# A helical minibinder on the surface of MsrA

The binder covered a patch of peptide methionine sulfoxide reductase MsrA where tyrosine-rich helices meet loops bearing cysteine, isoleucine and charged side chains. All structures and binding effects here were computed, so however reasonable they look, none is a measurement.

Target sequence: MVYLLLKSLLLSSLTLSSALMVNETNNQPSILAQDKEVVTLGGGCFWCIEAFFDELEGVERAESGYSGGWVDNPTYQRVCTGTTGHAEVVQVTFDPRIISLREILEVFFTMHDPTTLNRQGADIGTQYRSVIFYRNQEQKAVAEQVVREIHDAHLWEAPIVTEIAPFTAFYKAEDYHQEYYKRNPGQGYCRVVIAPKIEKFREHFRKKLRRK

Starting binder, 72 residues: DEKSAEEIVEEKLAFVQEIVQQFVDKLAEIAAAGGDDAEEEAREALLIFLSQMRRLGLNLEARLQDHFRKNQ

Folding the sequences together gives this model.
């Protein structure tokens, strides 16, 4: 009698454990579905790159920082040495129902030169490299397809050298770097270098611009 | 807790010394190697150095403007 009751208790315990494991699996809803998506992009000075993404409808935030190197918590000065392995990057958080990763990469590849190894215009060093840090295989596949399409369309006179690499870590740059163009449009570099690029960007992507 | 304007400038100047030493060391390495491409390698090293110096100047300006805005 007691032995049969103990067997029943042990079976109930195993059944409960199975239900918890199934319930745990079912309690991971599609929260990982594409409500918000993140990609990390380098294409020269992050003051320039961030300025484009700050104006796009569907971009929740664009954060200037460092990624892809081997030095933890780098400073701007350390990254400027070119010895940290980091790129200057913008981390773009976006709603894929409003703007797709493909559209994000269209802006990216239109608005910087992806053919100059470890440089962007007058900025020379590995920190200014063209790079896409993907977070999953779907992002990798989209990035590779966009590169193939640009190559096949002969949009550039030289090969695309953009690095397509897995994301590892993002280190947000110092606060005074964030939204730099927006906060300092009269500063000399912003007026001479960034503003002409922003005007071209606004003309080309007029229908994707944030309203306000 | 926040650095003074003098401390910001001093930190930048000390870092400029590091960048200059990096450039000098690179030129010495090129000279010691004695390769056929030494002149082109030295030109590339110079362009990198000039790029670094320009960027450090822009960053110093941005950092000081931020400092004075926060401390007026």
């Amino acid at each position: 009698m007691v032995y049969l009751l103990l067997k029943s208790l042990l079976l109930s315990s195993l059944t409960l454990s199975s239900a918890l494991m199934v319930n745990e699996t079912n309690n991971q809803p599609s929260i990982l579905a594409q409500d918000k998506e993140v990609v990390t992009l380098g294409g020269g000075c992050f003051w320039c790159i961030e300025a484009f993404f700050d104006e796009l409808e569907g971009v929740e935030r664009a954060e200037s920082g460092y990624s892809g190197g081997w030095v933890d918590n780098p400073t701007y000065q350390r990254v400027c040495t070119g010895t940290t392995g980091h790129a200057e990057v913008v981390q773009v958080t976006f709603d894929p129902r409003i703007i797709s990763l493909r559209e994000i990469l269209e802006v990216f590849f239109t608005m910087h030169d992806p053919t100059t190894l470890n440089r962007q215009g007058a900025d020379i060093g590995t920190q200014y490299r063209s790079v896409i840090f993907y977070r999953n295989q779907e992002q990798k596949a989209v990035a590779e397809q966009v590169v193939r399409e640009i190559h096949d369309a002969h949009l550039w006179e030289a090969p695309i050298v953009t690095e397509i690499a897995p994301f590892t870590a993002f280190y947000k740059a110092e606060d005074y770097h964030q939204e730099y163009y927006k906060r300092n449009p009269g500063q000399g570099y912003c007026r001479v270098v960034i503003a002409p690029k922003i005007e071209k960007f606004r003309e080309h992507f007029r229908k994707k611009l944030r309203r306000k | 807790d926040e650095k003074s304007a003098e401390e910001i400038v001093e930190e930048k100047l000390a870092f400029v010394q590091e960048i200059v030493q990096q450039f000098v060391d690179k030129l010495a390495e090129i000279a010691a190697a004695g390769g056929d491409d030494a002149e082109e390698e030295a030109r590339e090293a110079l362009l990198i150095f000039l790029s670094q110096m320009r960027r450090l100047g822009l960053n110093l300006e941005a950092r000081l403007q931020d400092h004075f805005r926060k401390n007026q």

Binder helix 1 lay against the target's Gln77 to Thr81 segment. Helix 2 ran from target Arg119 and Ile124, past Cys45, to Tyr176 and Tyr180. Each design was made from, and compared with, the best design so far.

## The Thr81 and Tyr176 sides of the target

Q22S/E44Y/Q52S was predicted to be very harmful. Binder Gln22 and Gln52 had hydrogen-bonded to the target backbone at Thr81, Gln52 also at Cys80, and Glu44 had formed a salt bridge with target Arg119. Serines may be too short for those bonds, but no reliable pose emerged to check this.

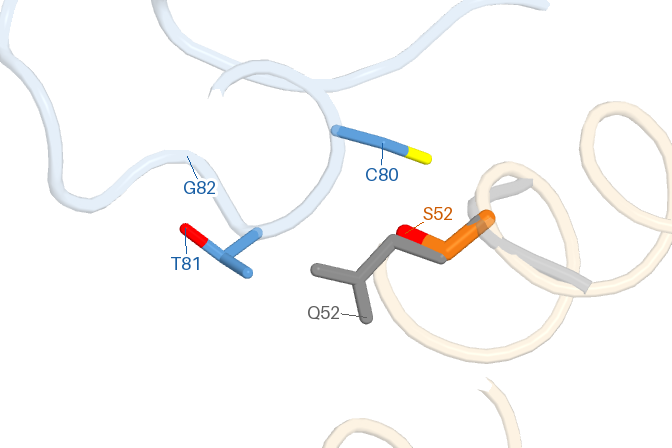
Q52S overlaid on the earlier pose, with the old side chain gray, the new one orange, and target Cys80, Thr81 and Gly82 blue. Each close-up shows one of several predicted models, with close polar atoms joined by dashes; the discussion ignores those that don't recur across predictions.

R63Q was expected to reduce affinity sharply. Binder Arg63 had rested against target Tyr176, and with glutamine the binder could not be placed with confidence. Arginine's long, positively charged side chain may suit that aromatic ring better.

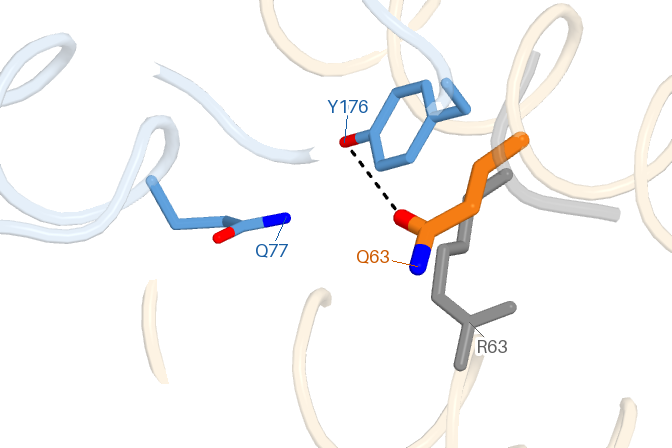
R63Q beside target Gln77 and Tyr176.

With F15Y, predicted binding was greatly reduced. Phe15 in helix 1 had covered target Gln77, Arg78 and Thr81, whereas tyrosine kept only Gln77. Binder Ile48 also lost target Ile124, suggesting that the added hydroxyl shifted how the binder sat.

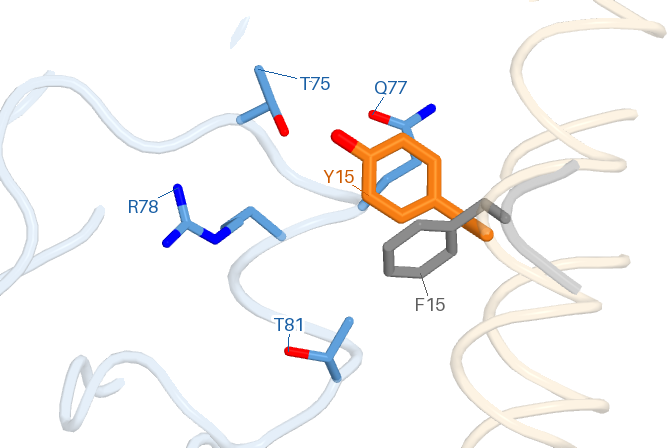
F15Y with target Gln77, Arg78 and Thr81.

E11Y/Q65T/K70H was predicted to destabilize the complex severely. Binder Glu11 and Gln65 had only grazed the target, while Lys70 had paired with target Asp175. Losing that salt bridge may have mattered, but there was no dependable pose and the changes were not separated.

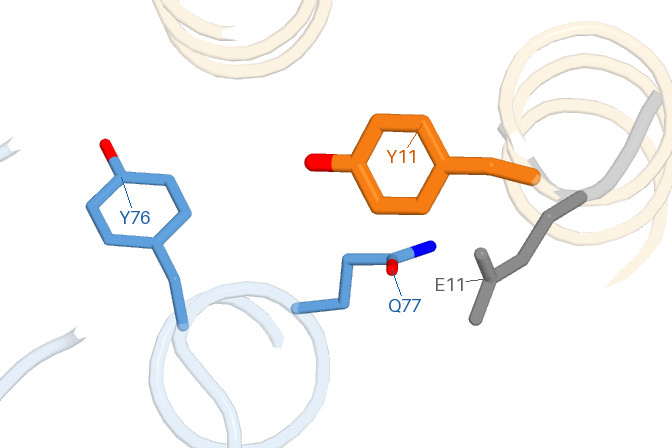
E11Y on the earlier pose, near target Tyr76 and Gln77.

## Helix 2 and the surface around target Cys45 and Tyr76

F15Y/I48T/R55H was expected to enhance affinity, and all three changes were carried forward. Binder Arg55 had packed against target Cys45 and Tyr128, with a salt bridge to Asp123 and a hydrogen bond to Tyr189. His55 packed against all of these and hydrogen-bonded to Tyr76, Asp123 and Tyr128. A compact ring that can donate and accept hydrogen bonds plausibly suits this site, although its contribution was not isolated.

Binder Thr48 retained target Ile124, and Leu56 gained Gln77. Binder Tyr15 now reached target Gln77, Arg78 and Thr81, so its fit apparently depended on the accompanying changes.

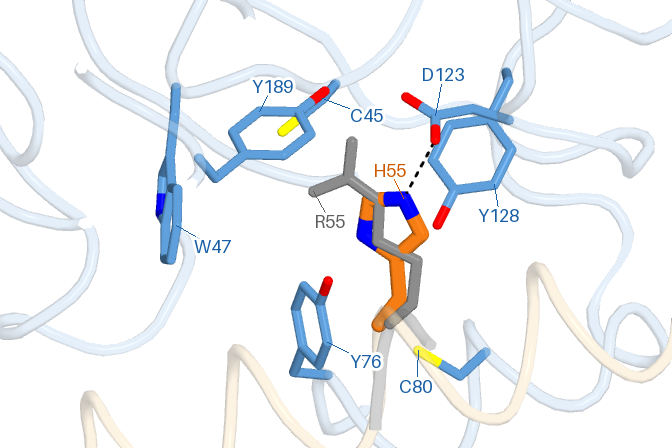
R55H among target Cys45, Tyr76, Asp123, Tyr128 and Tyr189.

N59Q greatly reduced predicted binding. Binder Asn59 had sat against target Tyr76 and hydrogen-bonded to Tyr176 and His177. Glutamine gave no convincing pose, perhaps because its extra methylene carries the same amide too far.

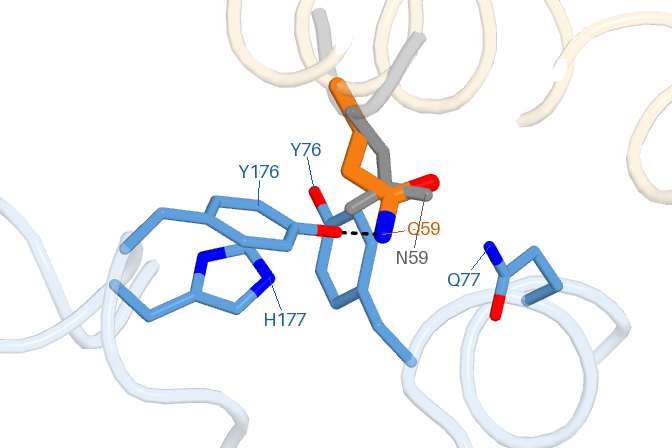
N59Q with target Tyr76, Tyr176 and His177.

E44D/L47I/Q52R was predicted to be highly harmful, leaving the binder's placement uncertain. Binder Leu47 had only brushed target Ile124. Likelier causes were shortening Glu44, the partner of target Arg119, or putting bulky arginine where Gln52 had bonded to the target backbone.

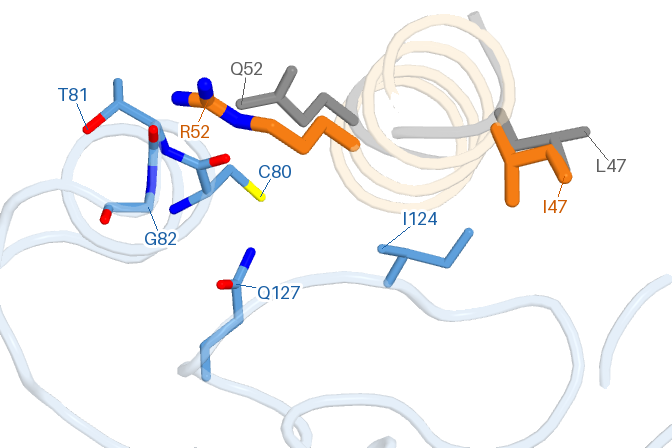
Q52R and L47I on the earlier pose, with target Cys80, Thr81 and Ile124.

For R54V/N59T/R69Q, a large drop in affinity was expected. Binder Arg54 had no persistent contact at this stage, and Arg69 faced the like charge of target Arg183. No trustworthy pose resulted, but short, branched Thr59 might miss the hydrogen bonds to target Tyr176 and His177.

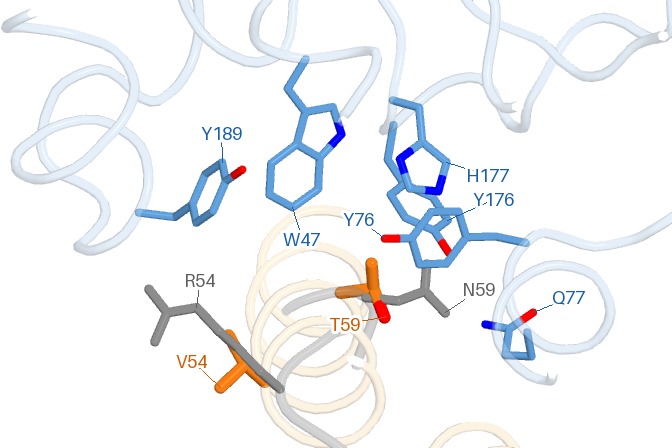
N59T and R54V with target Trp47, Tyr76, Tyr176, His177 and Tyr189.

T48F/S51V/E61T was predicted to destabilize the complex strongly. The binder adopted a different pose, with Phe48 against target Gly82, Ile124 and Gly125, and Val51 against Trp70, Thr83 and Thr126. The hydrogen bonds from binder Ser51 to the target's Ile124 backbone and from Glu61 to target Gln187 disappeared. The new packing apparently did not compensate.

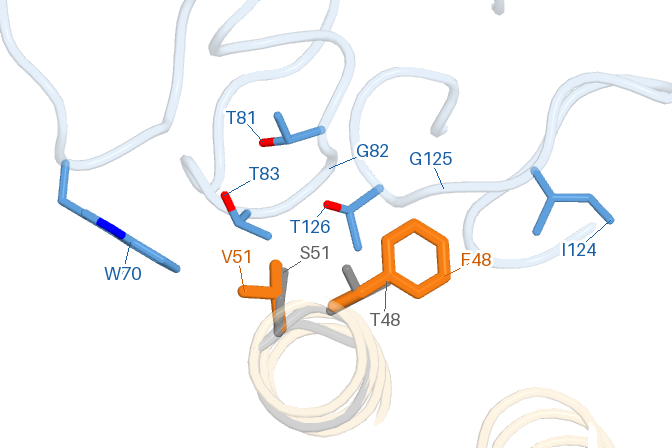
S51V and T48F near target Trp70, Thr83 and Ile124, with the old binder overlaid on the new pose.

Predicted binding fell steeply with E44L/E61H/A62I, and no clear pose remained. The design removed the glutamates that had engaged target Arg119 and Gln187. It also enlarged binder Ala62, which had nestled against target Tyr176 and Tyr180, where isoleucine may not fit.

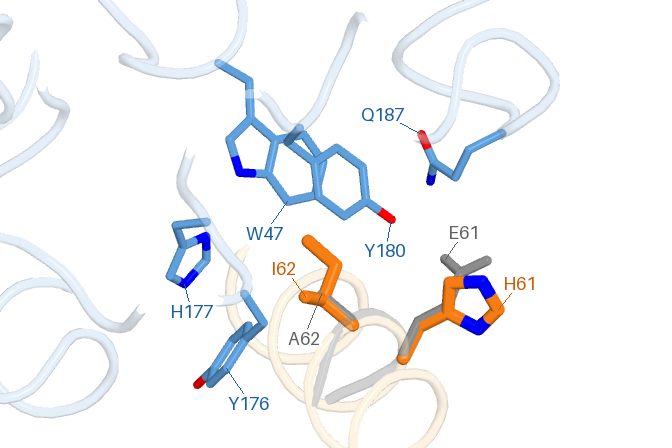
A62I and E61H on the earlier pose, beside target Tyr176, Tyr180 and Gln187.

Y15L/H55S/L56W was expected to reduce affinity greatly. Serine probably could not span the network of binder His55, while tryptophan might crowd target Gln77 and Cys80, where Leu56 had fitted. The binder also lost its Tyr15 ring, and without a reliable pose the cause stayed open.

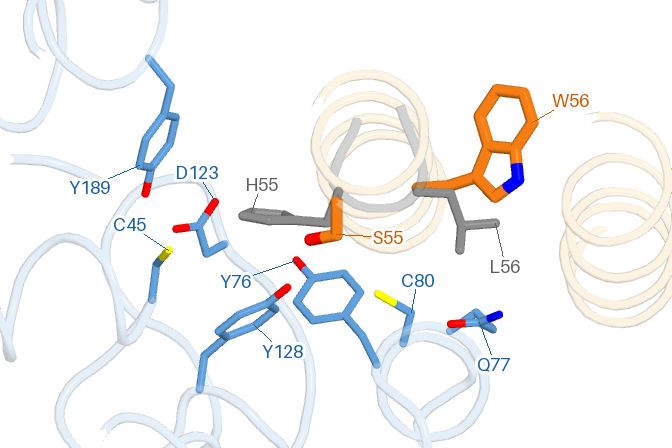
H55S and L56W on the earlier pose, among target Cys45, Gln77, Cys80 and Asp123.

R54G/Q65M/D66P was predicted to be very harmful. Binder Arg54 and Gln65 had made little contact, while Asp66 had leaned on target Tyr176. Glycine and proline both tend to weaken helices, which could explain why no definite binding position emerged.

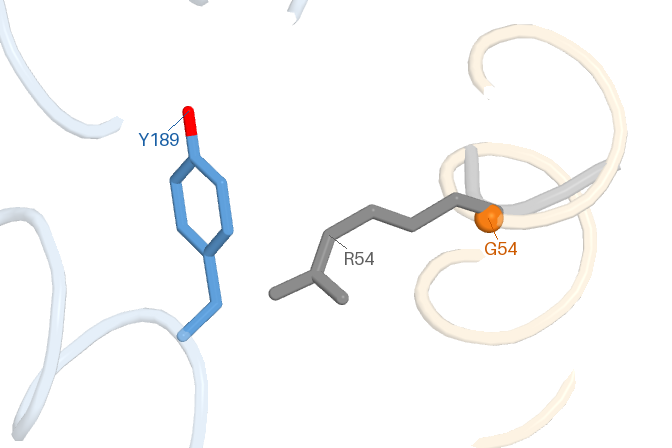
R54G on the earlier pose, near target Tyr189.

N59D was predicted to stabilize the complex greatly, and this became the best design so far. Binder Asp59 kept the packing against target Tyr76 and the hydrogen bonds to Tyr176 and His177, and also packed against Tyr176. Unlike glutamine or threonine, aspartate preserves asparagine's shape, and its charged carboxylate may accept stronger hydrogen bonds.

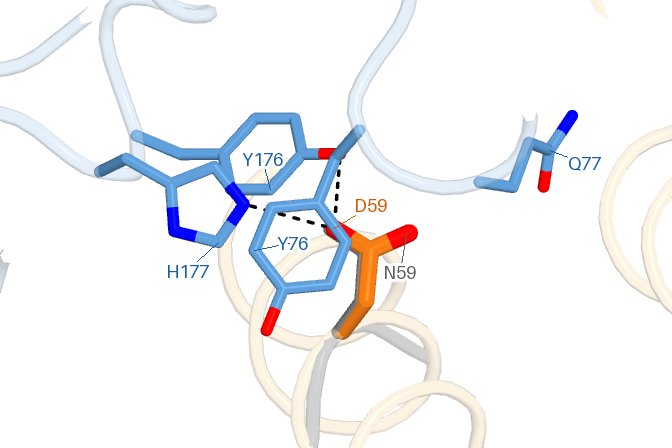
N59D with target Tyr76, Tyr176 and His177.

## Helix 1 along target Gln77 to Thr81

K12Y/Y15N/H55R reduced predicted binding. Binder Tyr12 lost lysine's hydrogen bond to target Gln77, and Asn15 no longer reached target Arg78 or Thr81. Binder Arg55 regained its bonds to target Asp123 and Tyr189 but lacked histidine's hydrogen bonds to Tyr76 and Tyr128. New contacts elsewhere with target Ala122 and Gln77 seemingly fell short of offsetting this.

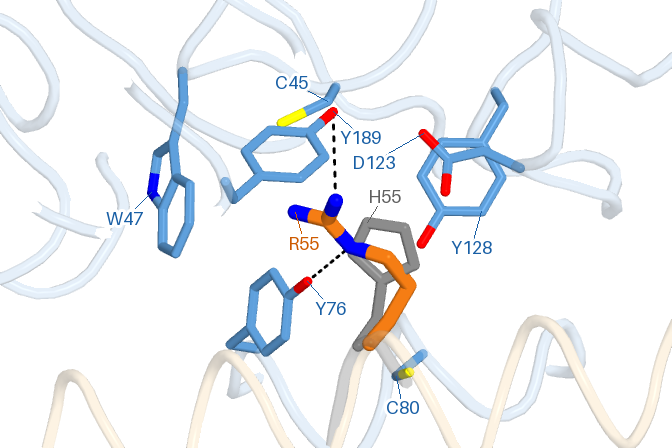
H55R among target Cys45, Tyr76, Asp123, Tyr128 and Tyr189.

E11Q was predicted to be harmful. Both side chains only skimmed target Gln77, but that residue's hydrogen bond moved from binder Lys12 to Asp59. The effect may have been indirect, since the contacts at position 11 did not explain it.

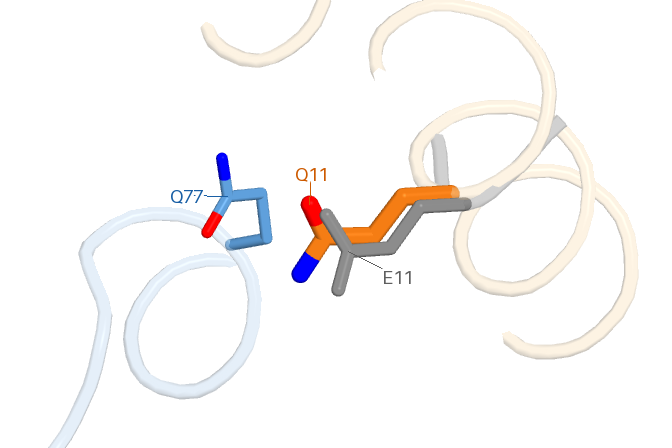
E11Q beside target Gln77.

Much lower affinity was expected from E11K/I19R/L56M. The new residues all found partners: binder Lys11 made a backbone hydrogen bond with target Gln77, Arg19 met Thr81, and Met56 kept leucine's contacts. However, binder Tyr15 traded target Arg78 for Cys80, while Glu18 and Gln22 lost target Thr81. Helix 1 may have settled less favorably despite the added contacts.

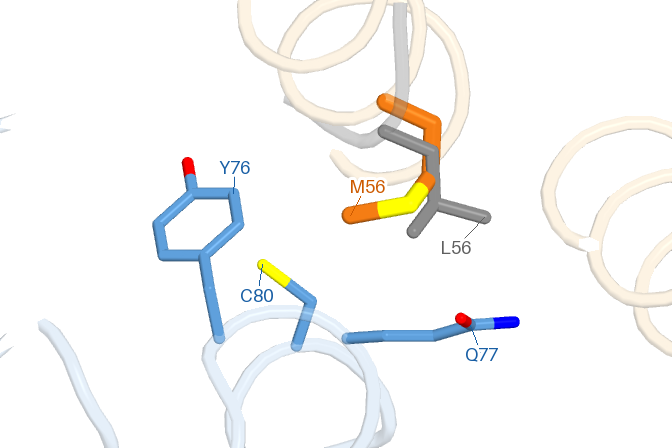
L56M with target Tyr76, Gln77 and Cys80.

Y15D was predicted to destabilize the complex. Aspartate touched target Gln77 but not Arg78 or Thr81. Binder Lys12 also lost its bond to Gln77, and Glu18 its packing against Thr81, suggesting that the ring had helped seat its neighbors.

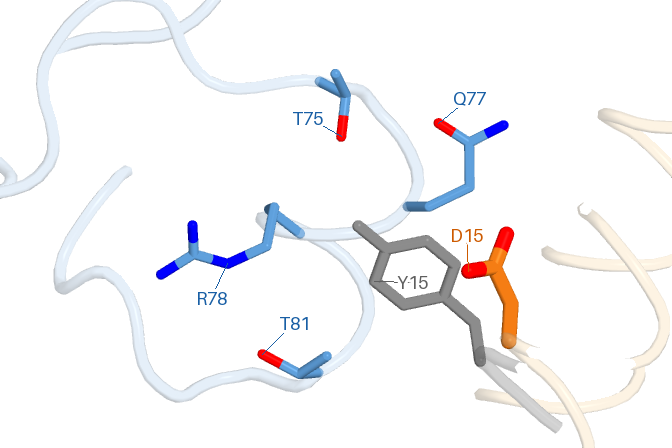
Y15D with target Gln77, Arg78 and Thr81.

K12T/E18Y/Q22N left predicted binding essentially unchanged and was not carried forward. Binder Tyr18 lay against target Thr81 as glutamate had, while the shorter Thr12 and Asn22 lost their hydrogen bonds, and His55 lost its bond to target Tyr128. New contacts from binder Ser51 to target Asp123 and from Asp59 to target Gln77 may have compensated.

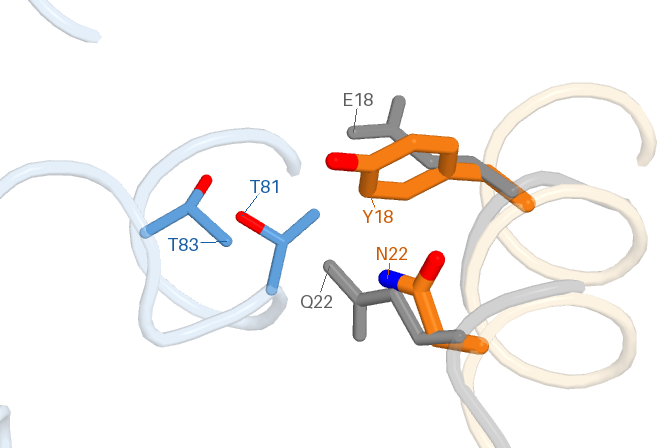
E18Y and Q22N near target Thr81 and Thr83.

## The whole interface

The best design overall carried F15Y/I48T/R55H/N59D. Its predicted binding was greatly improved over the start, and its interface was modelled with confidence.

Final binder: DEKSAEEIVEEKLAYVQEIVQQFVDKLAEIAAAGGDDAEEEAREALLTFLSQMRHLGLDLEARLQDHFRKNQ

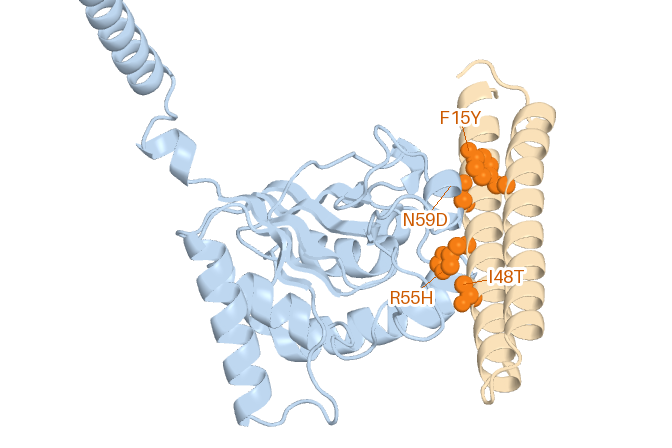
The final complex, with the target pale blue, the binder pale orange and the changed side chains as orange spheres.

The predictions favor compact polar residues in the middle of binder helix 2. The clearest case is Asp59, facing target Tyr176 and His177. His55 among the target's tyrosines is also favored, though it arrived together with Tyr15 and Thr48. Binder Arg63 is best kept against target Tyr176, and position 15 appears to need an aromatic ring spanning target Gln77, Arg78 and Thr81, with tyrosine's fit depending on its context.

Grouped changes give weaker support for keeping binder Glu44 for its salt bridge, Ser51 and Gln52 for bonds to the target backbone, and a small residue at 62. The predictions argue against lengthening position 59, adding bulk at 48, 56 or 62, and putting glycine or proline in helix 2.